# Reshaping a nanobody against a YgiT-type zinc finger protein

The target is a bacterial YgiT-type zinc finger domain-containing protein, or possibly one domain of it: MDHCAVCGGELEKKRVTYTKEEGGHLVAIGGVPAEVCRTCGEEYFAPEVVDELHRIIEARAWTETLEVPYARLRASAG

The starting binder is a nanobody of 114 residues: QVQLVESGGGLVQVGGSLRLSCVVSGSVPFVFNLGWYRQAPGKRREMVADIDIVSSTNYAGSVKGRFTISRDNAKKTSYLQMNNVKPEDTGVYYCRLKSRGGYWGQGTQVTVSS

Backbone model:
């Protein structure tokens, strides 16, 4: 696919960090091959890439940890 | 050019089971975040279940424990297995490609009869 499925823009091959929140935990996988829309930023992943992401997550095959800034939004006035 | 085609809807008895399918059509080499939504007559469209590209799932409280979302990436298909259906499950079920803009399928009718 040469064009974004969402907006029709051009796709650019890049390596991205895939992030996911699961059960109150943040997971990040770096260096992930993706095609990214130059116009709207939508990220696309091939099936073989998805299979590897799934394997890493299921096996909990983490190689390192990252420190991330964290803050909690106070309850809204509603 | 991505299109979503739902199928599997129909009449089902209270307490019965039904399996819905959503095929992502087109020559697209990607895996998508997908969701199932439903709309009953006179009500707003509501989320039922979603599944991300790594097969992690979320469910509306009203269907948790009764419905199961799954995917088959080789067939570019998502499934919604509906068990122990209740009258309030009646409505049009829509598949959605969950993206910034989002795409909806045409919907498939599910009618739960006593």

The site spans several elements of the target's fold. Its strands supply L11, Y18, K20, E35, E42 and Y44, its loops supply M1, A5, V6, F45 and A46, and its helical segments supply P47, V50, L53, H54 and I57. Residues are numbered sequentially along each chain, without an antibody numbering scheme.

At the start, all three nanobody CDRs take part. In CDR1, F30 lies against target M1, L11, E35, Y44 and F45, F32 leans on target Y44, and V31 forms a main-chain hydrogen bond with target F45 while touching P47 and V50. In CDR2, I53 and V54 cover the hydrophobic surface between target Y18 and the helix, and D52 and S56 make polar contacts with target K20. In CDR3, R100 forms a salt bridge with target E42, and Y103 rests on target A5.

All structures and binding effects described here come from computation, not from experiment. Each design is built on the baseline, the best sequence up to that point, and compared with it.

## Design 1: F30M, F32A and Y103L

With F30M and F32A in CDR1 and Y103L in CDR3, predicted binding is reduced. The complex can no longer be modelled with confidence, so there are no new contacts to read. Three aromatic rings go at once: F30 from its broad contact around target Y44 and F45, F32 from target Y44, and Y103 from target A5, along with its hydrogen bond to that residue's backbone. Any of these losses could matter. The starting sequence remains the baseline.

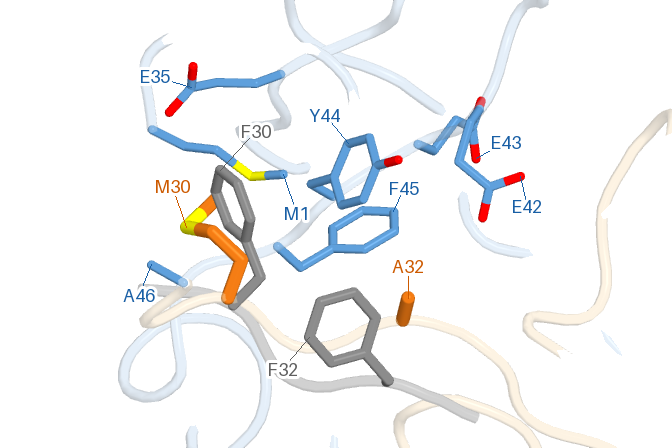
F30M and F32A near target M1, E35, Y44 and F45, with old side chains in gray, new ones in orange and target residues in blue. Only one of the repeated predictions is pictured each time, with dashes for its possible hydrogen bonds; the text goes by what most predictions agree on, which may be fewer bonds.

## Design 2: I53F

The CDR2 substitution I53F is predicted to impair binding severely. The isoleucine sits against target Y18, F45 and V50, while the phenylalanine variant has no reliable placement. An aromatic ring is a chemically reasonable partner for these residues, but the surrounding loops of this sequence may not accommodate its bulk. The substitution is not kept.

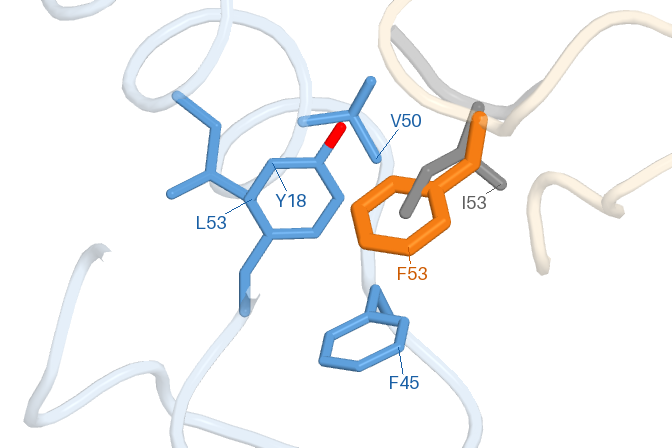
I53F with target Y18, F45, V50 and L53.

## Design 3: F30L

F30L alone is expected to reduce affinity sharply, and the binding mode becomes uncertain. Leucine is hydrophobic too, but it is smaller and lacks the flat face that F30 presents to the cluster of target M1, L11, E35, Y44 and F45. Hydrophobicity by itself is apparently not enough at this CDR1 position. The baseline is unchanged.

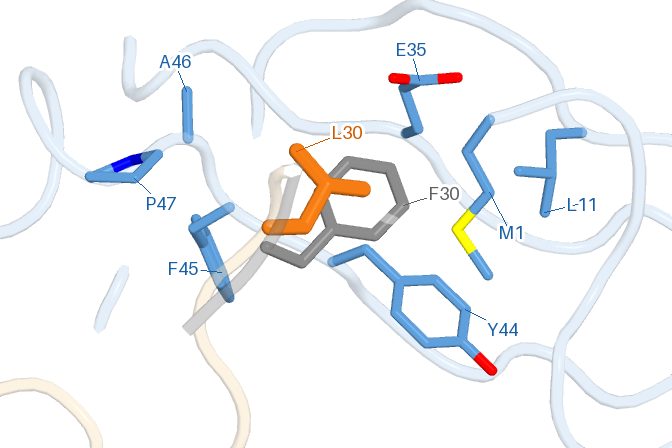
F30L among target M1, L11, E35, Y44 and F45.

## Design 4: F30I

Under F30I, predicted binding is also greatly reduced, again without a trustworthy complex. Isoleucine branches closer to the backbone than leucine does, yet the result is the same. This suggests that the patch around target L11 and Y44 depends on the reach and shape of the phenyl ring. F30 stays.

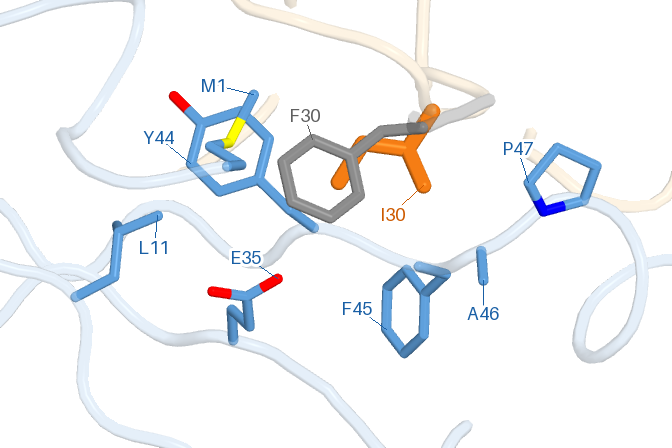
F30I beside target L11, E35, Y44 and F45.

## Design 5: V28P, P29D and V54L

Combining V28P and P29D in CDR1 with V54L in CDR2 is predicted to improve binding. Binder V28 has no steady contact, whereas P28 reaches target D2, and position 29 moves from target M1 to P47. Shifting the proline by one place plausibly changes the shape of the loop. In CDR2, V54 touches target Y18, K20, L53 and I57, while the longer leucine keeps Y18 and meets H54.

Elsewhere, binder F32 gains target A5, F30 loses target F45, and S56 loses its hydrogen bond to target K20. The gain cannot be assigned to any one substitution, and all three enter the baseline.

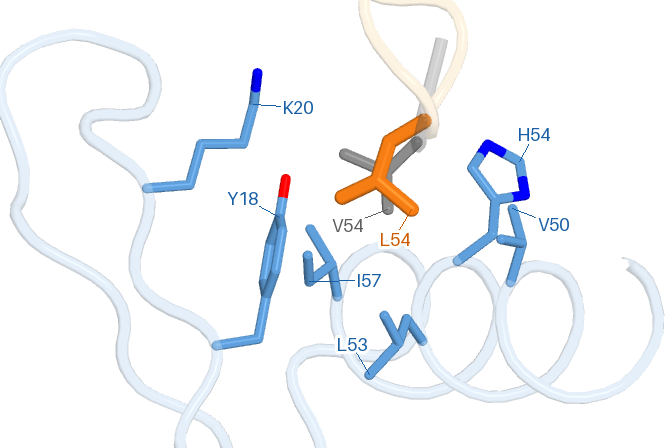
V54L with target Y18, K20, L53, H54 and I57.

## Design 6: L97I and G101R

Predicted binding is improved by the CDR3 pair L97I and G101R. Position 97 only grazes target A5 and V6 with either side chain. Binder G101 has no stable contact, but the arginine lies against target V6, and binder L54 now also touches target K20. Since valine offers no charged partner, the arginine may contribute through its aliphatic stem, or by restraining a loop that glycine leaves flexible. The two effects cannot be separated, and both substitutions are carried forward.

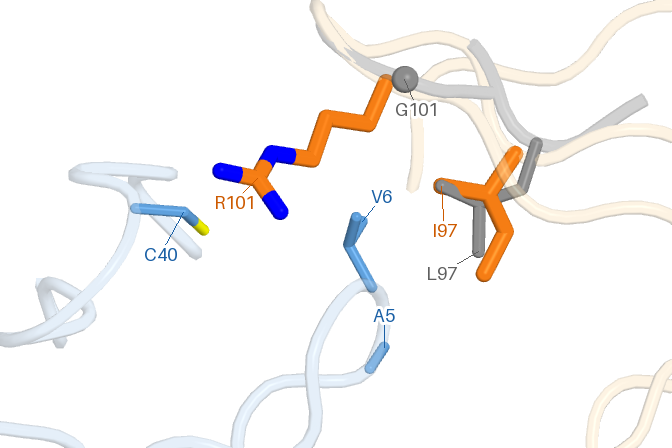
L97I and G101R near target A5, V6 and C40.

## Design 7: F30L and D52N

F30L together with D52N is expected to reduce affinity drastically, and no dependable pose emerges. In the baseline, F30 contacts target L11, E35 and Y44, and D52 in CDR2 forms a salt bridge with target K20, which neutral asparagine cannot do. F30L is already damaging on its own in design 3, so this result says little about the salt bridge. Neither substitution is retained.

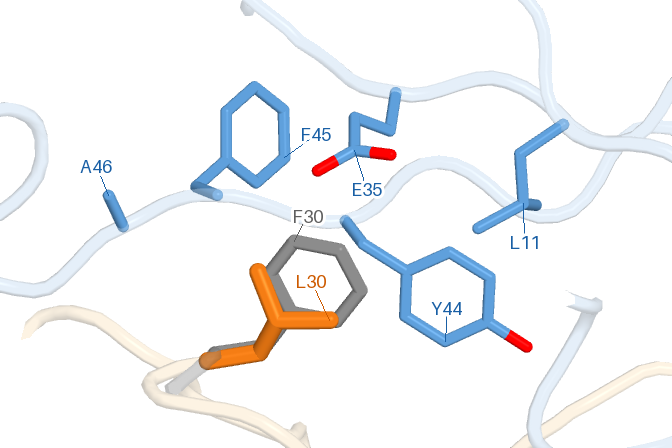
F30L next to target L11, E35, Y44 and F45.

## Design 8: F30M and D52W

For F30M with D52W, predicted binding is again far weaker, and the nanobody's position on the target is unresolved. Flexible methionine replaces the rigid ring against target L11, E35 and Y44, while a bulky indole replaces the carboxylate facing target K20. The result fits a need for phenylalanine at position 30, although the tryptophan could also be responsible. The baseline stands.

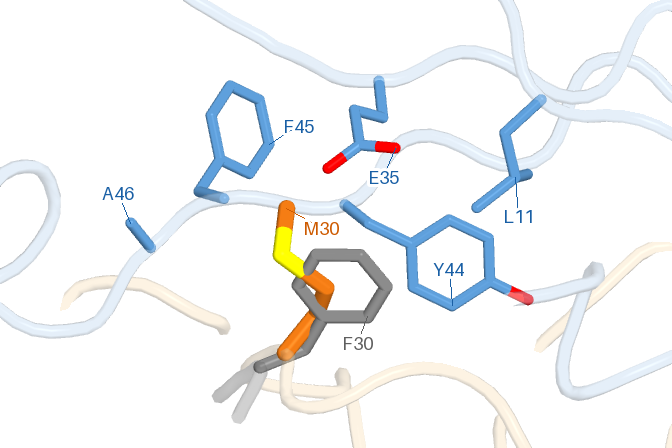
F30M with target L11, E35, Y44 and F45.

## Design 9: R100S

The CDR3 substitution R100S is expected to enhance affinity. In this baseline, R100 no longer has its original salt bridge, only a hydrogen bond from its main chain to target E42. Serine gives that up and touches target A5. Binder Y103 also settles against A5, while binder V2 and F32 leave it, and S56 regains its hydrogen bond to target K20. A small side chain may let CDR3 sit more comfortably on the target's A5–V6 loop. S100 joins the baseline.

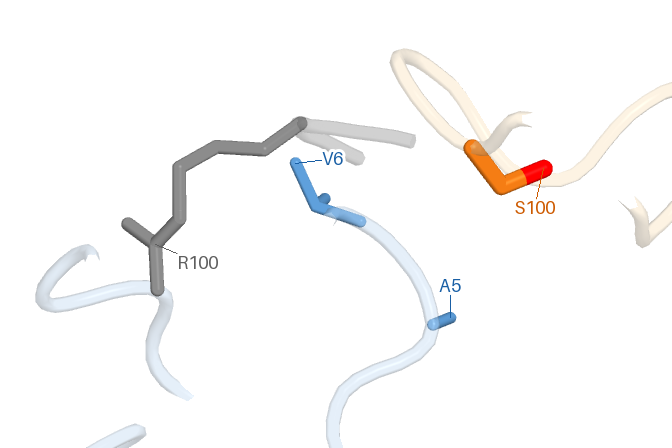
R100S near target A5 and V6, with the old binder superimposed on the new pose.

## Design 10: I53F

On this baseline, I53F is predicted to improve binding. The phenylalanine keeps the contacts with target Y18 and F45 but loses V50, and both binder D52 and S56 let go of target K20. Favorable contact between aromatic rings may outweigh those polar losses.

The same substitution is severely damaging in design 2. All three CDRs have changed since then, including neighboring position 54, and they may now position the ring differently, though the contacts do not reveal which change matters. F53 is carried forward.

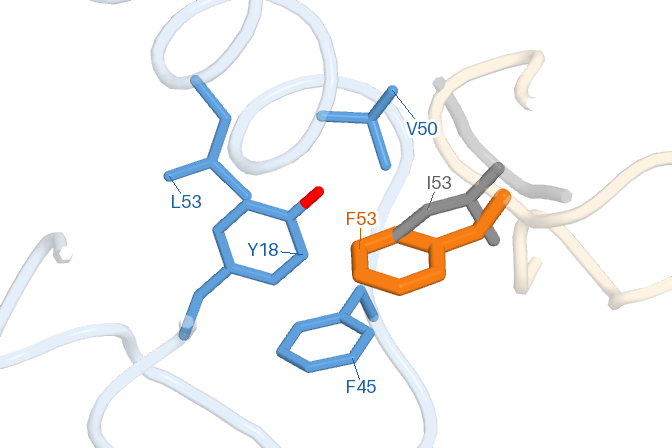
I53F alongside target Y18, F45, V50 and L53.

## Design 11: S100K

S100K is predicted to impair binding strongly. The serine now only brushes target A5 and V6, whereas the lysine hydrogen-bonds to the backbone of target C40 and uses its own main chain to bond with E42. Binder V2 and F32 return to target A5, and F53 gains target L53, but I97 loses A5.

This resembles the arrangement with arginine at position 100. Both long, basic residues seem to draw CDR3 toward target E42, into a placement that their hydrogen bonds do not repay. Serine is kept.

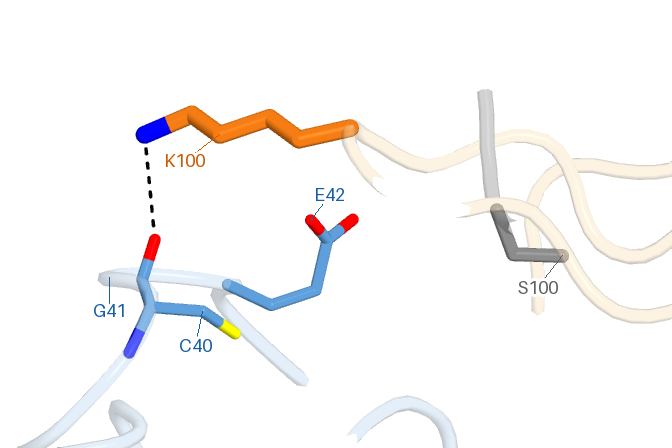
S100K near target C40, G41 and E42, with the old binder overlaid on the new pose.

## Design 12: P28I

With P28I in CDR1, predicted binding is reduced. Proline at this point touches target M1, and so does isoleucine. Binder L54 even gains a main-chain hydrogen bond to target H54, and S56 bonds again to target K20, so the contacts do not explain the decline. Proline's restriction of the backbone may help hold CDR1 in shape. P28 remains in the baseline.

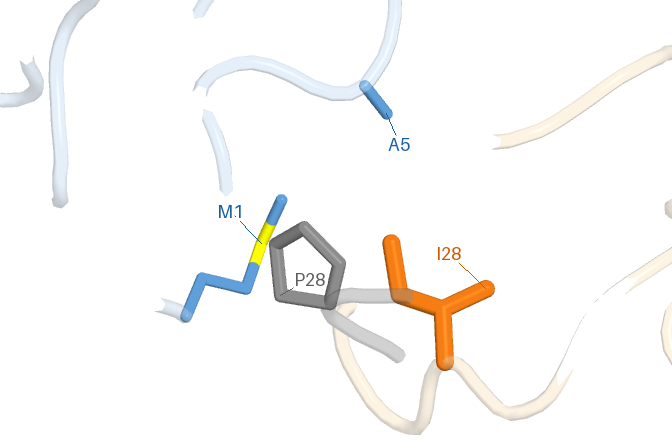
P28I beside target M1 and A5.

## Design 13: D29E and Y103R

D29E in CDR1 plus Y103R in CDR3 is expected to reduce affinity substantially. Glutamate keeps the charge of D29 but only skims target P47, and arginine fails to keep the tyrosine's contact with target A5. Binder S99 also loses target V6. New contacts from binder V2, F30 and F53, to target A5, F45 and L53 respectively, do not compensate. Either substitution could be the cause, and both are discarded.

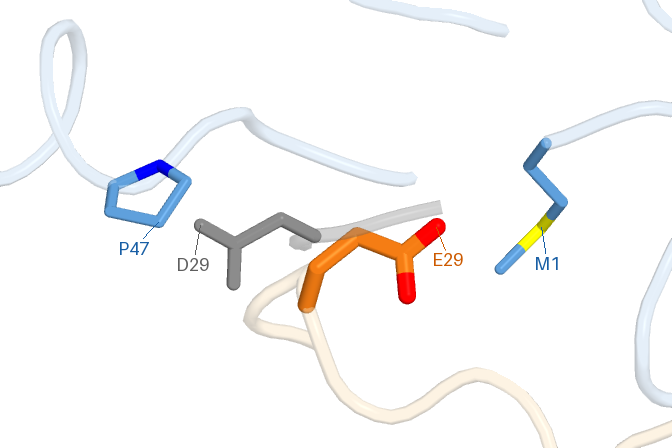
D29E with target M1 and P47.

## Design 14: F30W, N33I and Y103D

Predicted binding is greatly reduced by F30W and N33I in CDR1 together with Y103D in CDR3, and the modelled complex is too uncertain to interpret. Tryptophan keeps an aromatic face but may be too large for the patch at target L11, E35 and Y44. Isoleucine replaces a polar residue at the fringe of target E42, and aspartate puts a charge where a ring covers target A5. These possibilities cannot be told apart, and the baseline is retained.

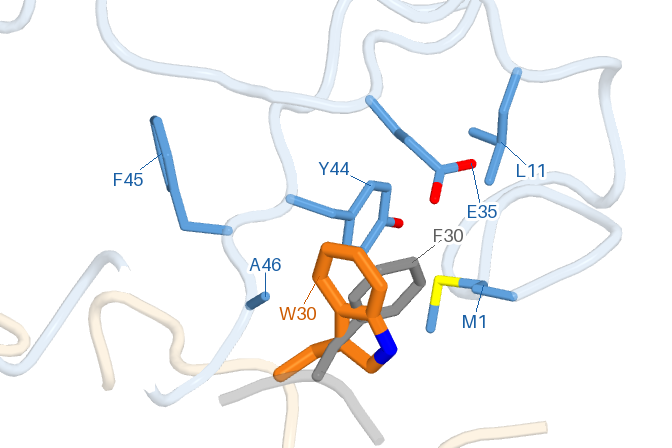
F30W among target M1, L11, E35, Y44 and F45.

## Design 15: L54F

L54F in CDR2 is predicted to impair binding markedly. Locally the ring looks attractive, since it keeps the leucine's contacts with target Y18, L53 and H54 and adds V50 and I57. Binder F53 also gains target V50, V2 gains target A5, and S100 hydrogen-bonds to target E42.

However, binder I97 and Y103 lose target A5, and S99 loses target V6. The extra bulk against the helix may tilt the nanobody and loosen CDR3 on the other side of the site. Leucine stays.

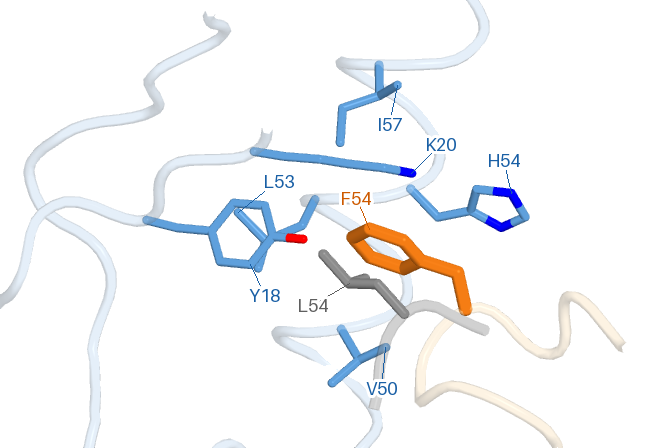
L54F with target Y18, V50, L53, H54 and I57.

## Design 16: Y103F

Y103F leaves predicted binding essentially unchanged. Both rings rest on target A5, which suggests that the tyrosine hydroxyl contributes little in this baseline. With no clear advantage for phenylalanine, Y103 is kept.

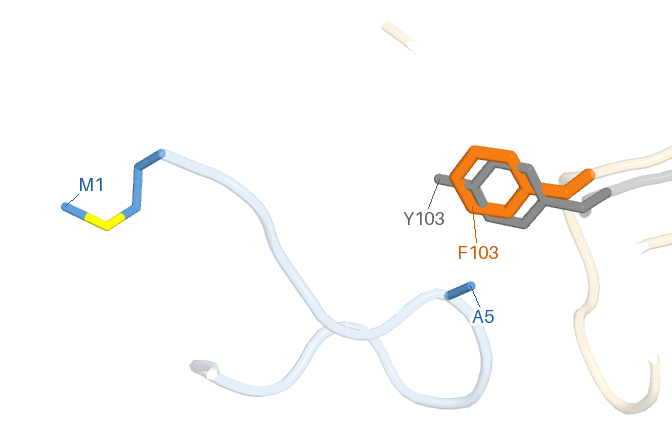
Y103F near target M1 and A5.

## The resulting nanobody

The best overall is design 10, which carries V28P, P29D, I53F, V54L, L97I, R100S and G101R. Its interface is modelled with confidence, and its predicted binding is far better than that of the starting nanobody.

Its sequence is: QVQLVESGGGLVQVGGSLRLSCVVSGSPDFVFNLGWYRQAPGKRREMVADIDFLSSTNYAGSVKGRFTISRDNAKKTSYLQMNNVKPEDTGVYYCRIKSSRGYWGQGTQVTVSS

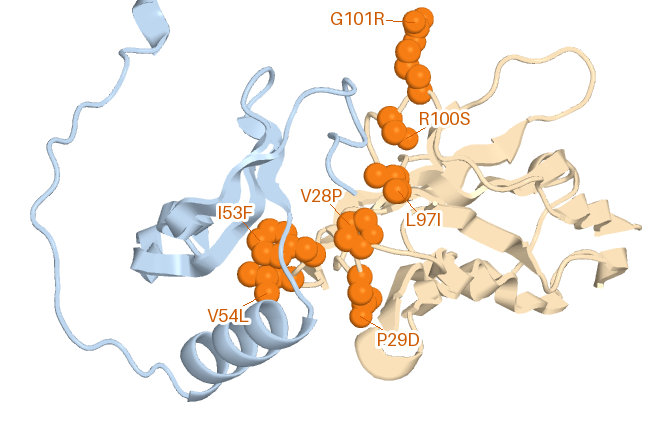
The whole final complex, with the target in pale blue, the binder in pale orange and the side chains that differ from the start as orange spheres.

## What this target wants from a binder

The predictions favor a largely nonpolar interface anchored by CDR1. Binder F30 lies against target L11, E35 and Y44, and every design that replaces it loses a reliable pose, although only leucine and isoleucine are tested alone. Beside it, F32 contacts target Y44, and V31, never varied, keeps its main-chain hydrogen bond to target F45. Proline is preferred to isoleucine at position 28, and D29 against target P47 belongs to a favorable combination.

In CDR2, the predictions favor phenylalanine at position 53 against target Y18 and F45, but only in the remodelled nanobody. Position 54, facing target Y18, L53 and H54, does much better with leucine than with phenylalanine. The polar contacts to target K20 appear dispensable.

In CDR3, they favor keeping binder I97, S99 and an aromatic residue at 103 against target A5 and V6, with a small serine at 100. R101 arrives with I97 but has no steady contact in the final complex. The changes to avoid are replacing F30, adding bulk at 54, placing a long basic residue at 100 and, less certainly, putting a charge at 103. Extra contacts are a poor guide when they come at the expense of the hold on the target's A5–V6 loop.